Student: Three methionines in a row stand out on this target, and the middle one interests me most: a long, flexible, greasy side chain in a strand. The target is the DUF1840 domain-containing protein from Orrella, perhaps only one domain of it, and the binder is a nanobody.
Target sequence: MLVTFSSKADMDVMMMEKDARQVLTAAGKITGPEIPERGVFTVEQIDEALHSLQLAIGQESASMDRHPDDQDEDEDDRKPKTKEVVLLAQRASPLMQMMRKSKQANAPVMWETGSGW
Starting nanobody: QVQLVESGGGLVQAGGSLRLSCAASGAVLRILFMTWFRQAPGKEREFVAAVDLVDDSTTYLPSVKGRFTISRDNAKNTVYLQMSSLKPEDTAVYYCGGEILLRGRGAVAFYYWGQGTQVTVSS
That methionine is M14, counting straight along the chain, as I'll do for the nanobody too. What are we relying on here?

Tutor: On calculation alone. Nobody has measured binding here; the structures and the effects of the edits all come from a structure prediction model. The starting nanobody has no reliably predicted placement on the target, so it is our first template without a trustworthy contact map.

Student: The first step is R30->F + Y111->F, in the binder's CDR1 and CDR3. The old contacts are unknown, then. Does the variant enhance predicted binding to the target?

Tutor: Yes, the model expects it to, and it becomes the template. Binder F30 now lies against the target's P80, and F111 against V13, M14 and P94. Losing tyrosine's hydroxyl probably suits that greasy patch, though the two edits arrive together and can't be credited separately.

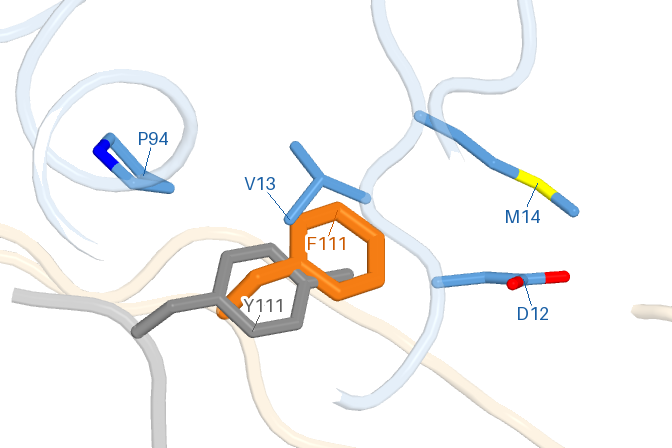
Y111->F beside the target's D12, V13, M14 and P94, with the old side chain in gray, the new one in orange and the target's residues in blue. Dashes in these pictures mark polar contacts in a single prediction; the text counts only contacts that most of the models share.

Student: Next, D55->E + T59->F in CDR2. Binder D55 forms a salt bridge with the target's K18, while T59 only grazes M1, L2 and M16. Hypothetically, would this make the binder better or worse?

Tutor: Worse, by prediction, so the template stays. E55 keeps the K18 salt bridge, F59 covers M16, and binder L61 gains W117. The one loss is A50's contact with the target's L2. Perhaps the larger side chains shift the loop, but the contacts don't settle it.

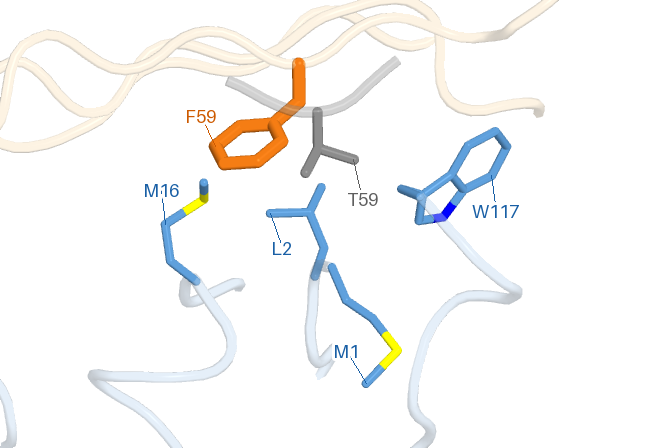
T59->F with the target's M1, L2, M16 and W117.

Student: Then A107->G + A109->G, both in CDR3. A107 has a slight contact with the target's Q90, and A109 uses its backbone to hydrogen-bond S93. Is the variant a weaker or stronger partner?

Tutor: Stronger, it appears from the model, and both glycines enter the template. G107 lightly touches D77 and Q90, while G109's backbone now bonds to Q97 as well as S93. With no side chain in the way, the loop may sit closer to the target.

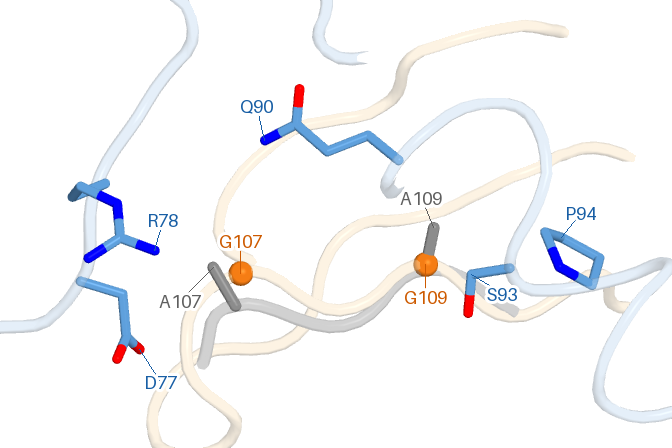
A107->G + A109->G with the target's D77, R78, Q90, S93 and P94.

Student: The next step is E99->L + F110->Y, also in CDR3. E99 rests on the target's P94 and F110 on Q97. Does this undermine what the template already does well?

Tutor: Yes, it is predicted to undermine it, and the template is unchanged. Yet L99 still meets P94 and Y110 still meets Q97. Elsewhere, binder D52 gains M16 and F30 loses P80. Those contacts don't explain the drop.

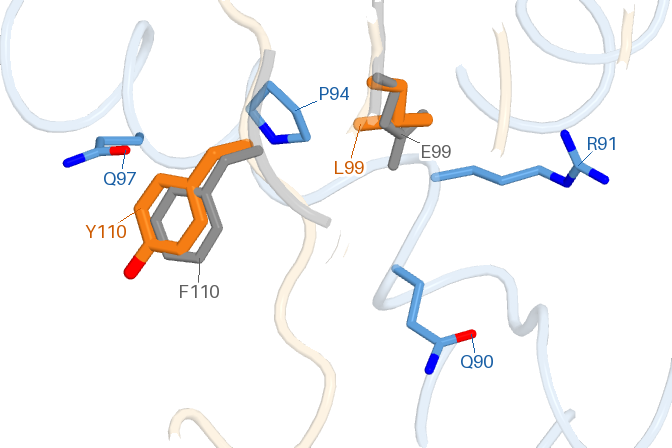
E99->L + F110->Y with the target's Q90, R91, P94 and Q97.

Student: Now F30->R + E99->L. Binder F30 covers the target's P80, and E99 again sits on P94. Does this pair enhance predicted binding?

Tutor: No, predicted binding is about unaltered, so the template stays. R30's side chain hydrogen-bonds to the backbone of the target's K83, L99 keeps P94, and G109 loses its bond to Q97. The gain and the losses may roughly cancel.

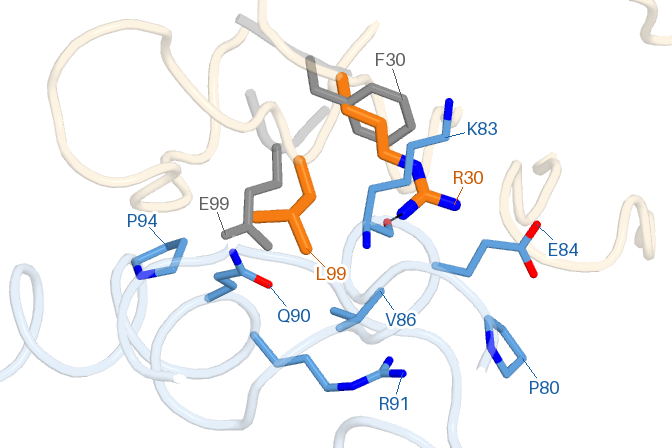
F30->R + E99->L with the target's P80, K83, E84, V86, Q90, R91 and P94.

Student: Consider L29->S + G104->A, in CDR1 and CDR3. Binder L29 lies over the target's D77 and K79, and G104's backbone hydrogen-bonds to D77. Would the binder get worse or better?

Tutor: Much worse, the model suggests, and the template holds. Neither new residue has a placement we can trust. Serine is smaller and more polar than leucine, so it probably covers less surface, but the pair doesn't show which edit matters.

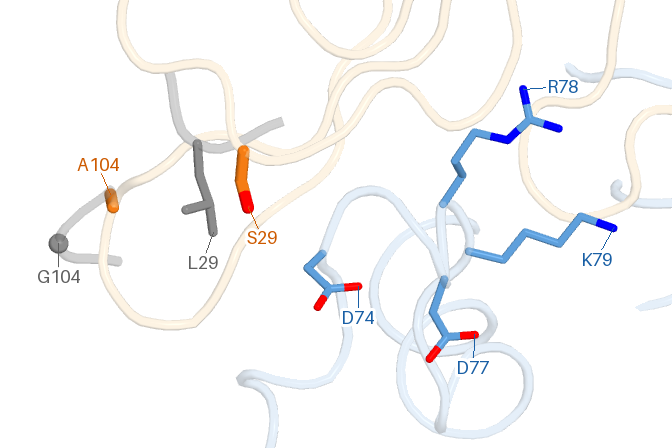
L29->S + G104->A with the target's D74, D77, R78 and K79.

Student: What about V54->I + G109->A? In CDR2, V54 touches the target's K83 and V86; in CDR3, G109's backbone bonds to S93 and Q97. Weaker partner or stronger?

Tutor: Weaker, by prediction, and the template is kept. I54 retains V86 but not K83. A109 touches Q90 and keeps S93 but loses Q97, perhaps because its added methyl crowds the loop. Binder D52 also gains M16, while F30 loses P80.

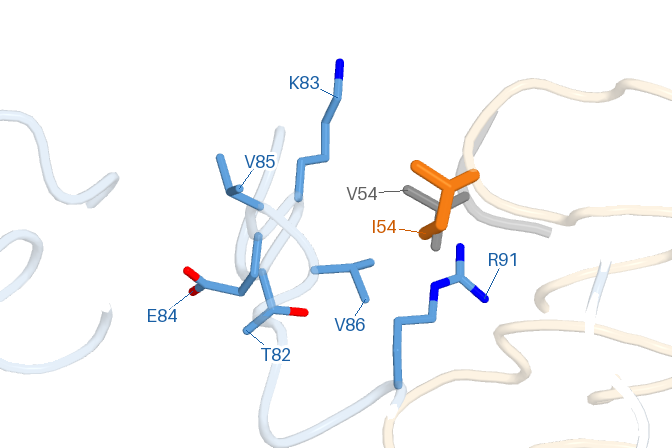
V54->I with the target's T82, K83, E84, V85, V86 and R91.

Student: G109->A returns with a different partner: G109->A + F111->Y. Binder G109 still has its backbone bonds to S93 and Q97, and F111 covers V13, M14 and P94. Does this undermine the template?

Tutor: Yes, severely, according to the model; the template stays. No dependable pose remains for either residue. Tyrosine's hydroxyl is probably a poor match for the target's greasy patch, though A109 may share the blame.

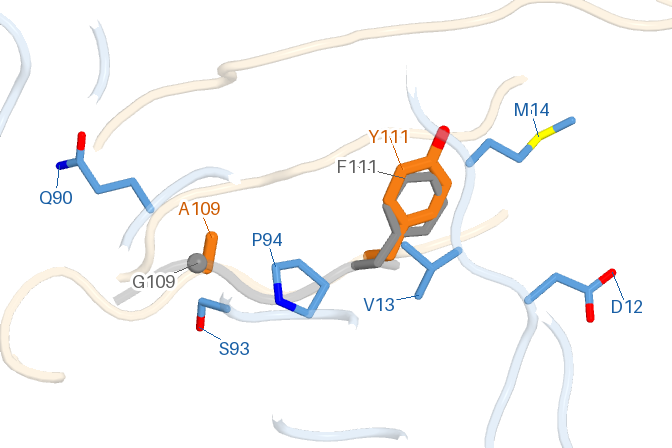
G109->A + F111->Y with the target's D12, V13, M14, Q90, S93 and P94.

Student: Next comes E99->L + G106->S in CDR3. E99 rests on the target's P94, and G106 only brushes D77. Does it enhance predicted binding?

Tutor: Yes, it is predicted to, and both edits join the template. L99 keeps P94, and S106's backbone bonds to Q90. Binder V108 gains S93, and G109 trades Q97 for a backbone-to-backbone bond with Q90; F110 loses Q97. The new hydrogen bonds to Q90 may help, but the credit stays shared.

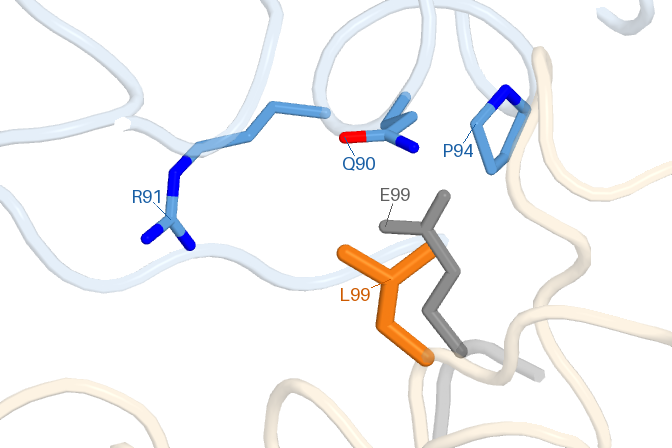
E99->L with the target's Q90, R91 and P94.

Student: Now D52->N + L101->Q. In CDR2, D52 has a salt bridge with the target's R91, despite D19's like charge nearby. In CDR3, L101 lies on Q90. Better or worse?

Tutor: Far worse, as modelled, so the template remains. Neither new residue is placed with confidence. Asparagine has no charge with which to pair R91, a likely part of the problem, but L101->Q came along with it.

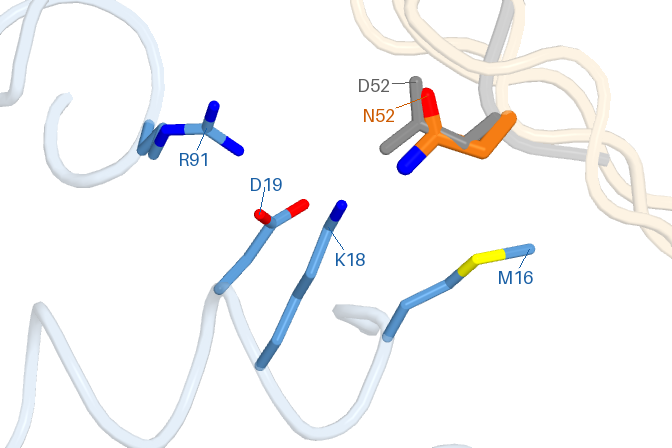
D52->N with the target's M16, K18, D19 and R91.

Student: Try S106->N + V108->Y in CDR3. S106's backbone bonds to the target's Q90, and V108 sits on S93. Is this a weaker or stronger partner?

Tutor: Much weaker, it appears from the prediction; the template is untouched. Y108 covers A89 and S93, but N106 holds no lasting contact. The extra bulk may disturb the loop and cost it the Q90 bond.

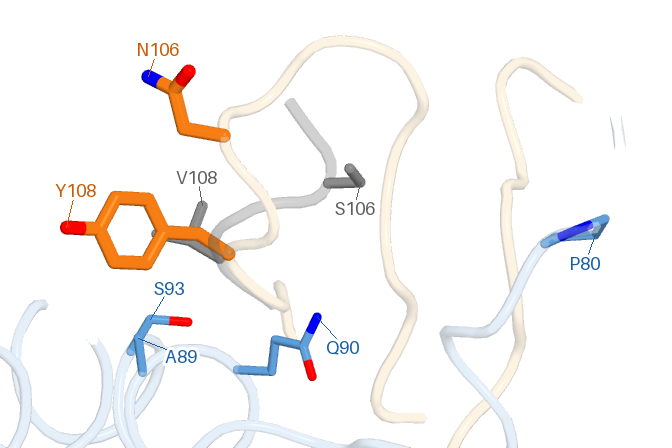
S106->N + V108->Y with the target's P80, A89, Q90 and S93.

Student: Here is a single edit, T59->G in CDR2. In this template, binder T59 lies against the target's M16. Does removing its side chain undermine the design?

Tutor: Yes, the model predicts a plain loss, and the template stays. G59 only skims W117, and binder D52 loses its salt bridge with R91. Glycine has no side chain to cover M16, which probably contributes.

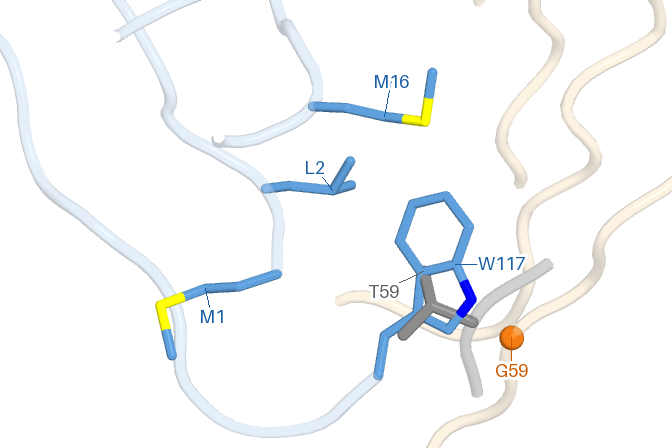
T59->G with the target's M1, L2, M16 and W117.

Student: D52->N comes back in A50->V + D52->N. Binder A50 touches the target's L2, and D52 still pairs with R91 near D19. Does this enhance predicted binding?

Tutor: No, it is predicted to reduce it greatly, so the template stands. Again, neither residue has a dependable placement. Losing the aspartate's charge is a plausible cause, but valine's extra bulk at position 50 can't be ruled out.

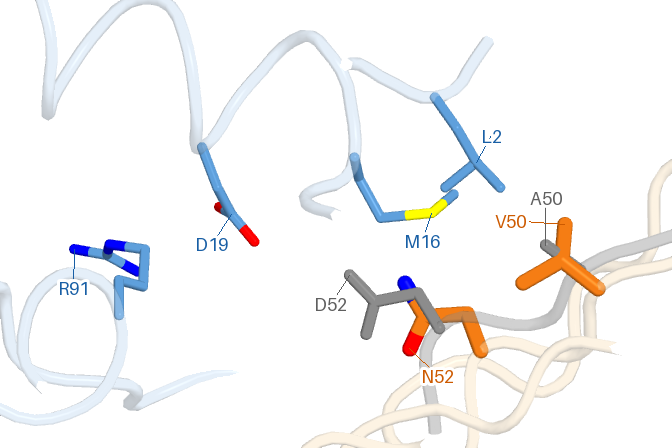
A50->V + D52->N with the target's L2, M16, D19 and R91.

Student: Another single edit: G107->P in CDR3. G107 makes only slight contact with the target's A89 and Q90. Would proline be better or worse?

Tutor: Far worse, by prediction, and the template keeps its glycine. P107 grazes A89, Q90 and S93, but the binder loses T59 on M16, S106's bond to Q90 and V108 on S93. Proline's rigid ring probably forces the loop out of shape.

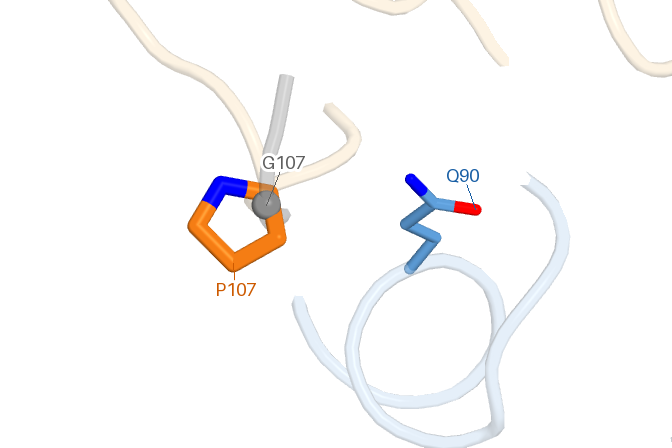
G107->P with the target's Q90.

Student: Then L32->W + F111->L. In CDR1, L32 sits on the target's V86; in CDR3, F111 covers V13, M14 and P94. Weaker or stronger?

Tutor: Far weaker, the model indicates, so the template holds. The pose is no longer reliable at either position. Leucine is greasy but smaller than phenylalanine and not aromatic, so it may fill the patch poorly; the larger W32 may also hurt.

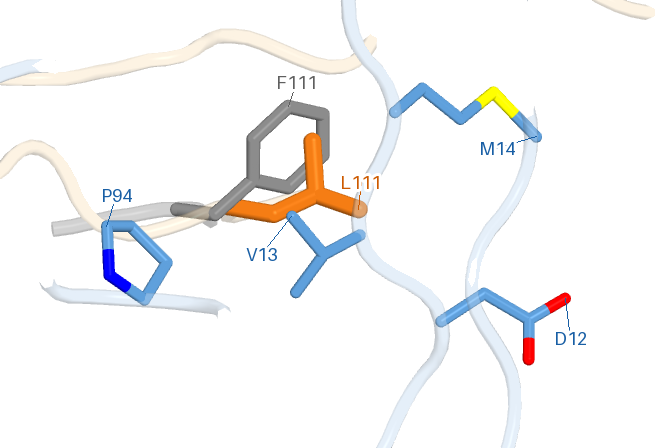
F111->L, laid onto the earlier design's pose, with the target's D12, V13, M14 and P94.

Student: Now F30->R alone. Binder F30 currently has just a faint contact with the target's K79. Does arginine undermine the template?

Tutor: No, it is predicted to build on it, and R30 enters the template. R30 itself holds no lasting contact. Binder L32 moves from V86 to Q90, V54 moves from V86 to L87, and V108 loses S93. The contacts don't explain the gain, though F30 had little to lose.

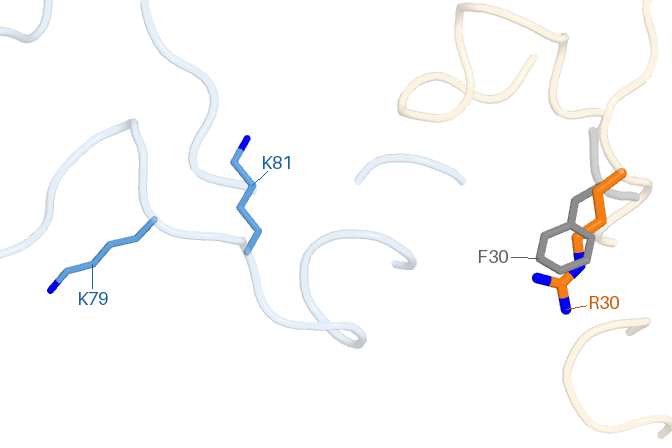
F30->R with the target's K79 and K81.

Student: Which design is the overall best, then?

Tutor: This one, predicted to bind far better than the start, with a confidently modelled interface.
Final nanobody: QVQLVESGGGLVQAGGSLRLSCAASGAVLRILFMTWFRQAPGKEREFVAAVDLVDDSTTYLPSVKGRFTISRDNAKNTVYLQMSSLKPEDTAVYYCGGLILLRGRSGVGFFYWGQGTQVTVSS
It carries Y111->F, A107->G, A109->G, E99->L and G106->S; position 30 is back to its original arginine.

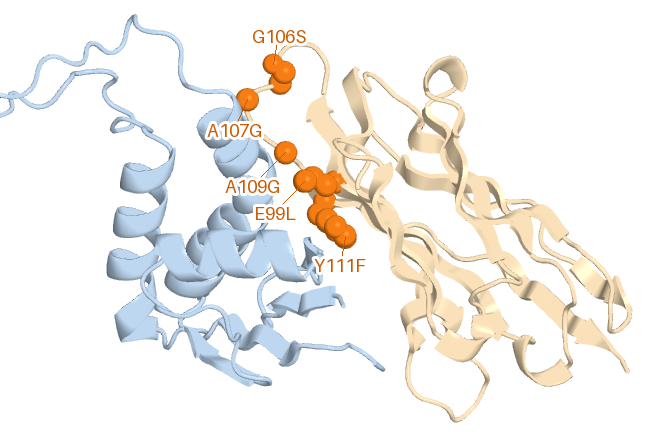
The whole final complex, with the target in pale blue, the binder in pale orange and the side chains that differ from the start as orange spheres.

Student: So what does this target want from a binder?

Tutor: Above all, the predictions favor a greasy, largely aromatic surface over L2 and the methionine strand. Binder F33, F37, F47 and W113 provide much of it, though none was varied. F111 completes it over V13, M14 and P94; tyrosine and leucine there both appear in pairs that fare far worse.

Student: And charge?

Tutor: Acids suit the target's basic spots: D52 faces K18 and R91, and D55 faces K18. Both pairs containing N52 fall far behind, so keeping that charge looks wise. Binder R45 pairs with the target's D12 but was never tested.

Student: What about the CDR3 loop?

Tutor: Keep it small and supple. G107 should not become proline, a result that stands on a single edit. G109 looks preferable to alanine, and S106 to asparagine, though only from paired edits. L99 is acceptable beside P94 and R91, but its pairs went up, down and nowhere.

Student: And the remaining positions?

Tutor: Threonine is favored at 59: glycine alone is worse, and phenylalanine is in a losing pair. Arginine beats phenylalanine at 30 in the latest template, for unclear reasons. Small A50 and greasy L29, L32 and L101 are safest left alone, since every pair that changed them fell far back. The changes to avoid are those that add polarity to greasy contacts, strip charge from the acids, or put bulk or stiffness into the tight loop.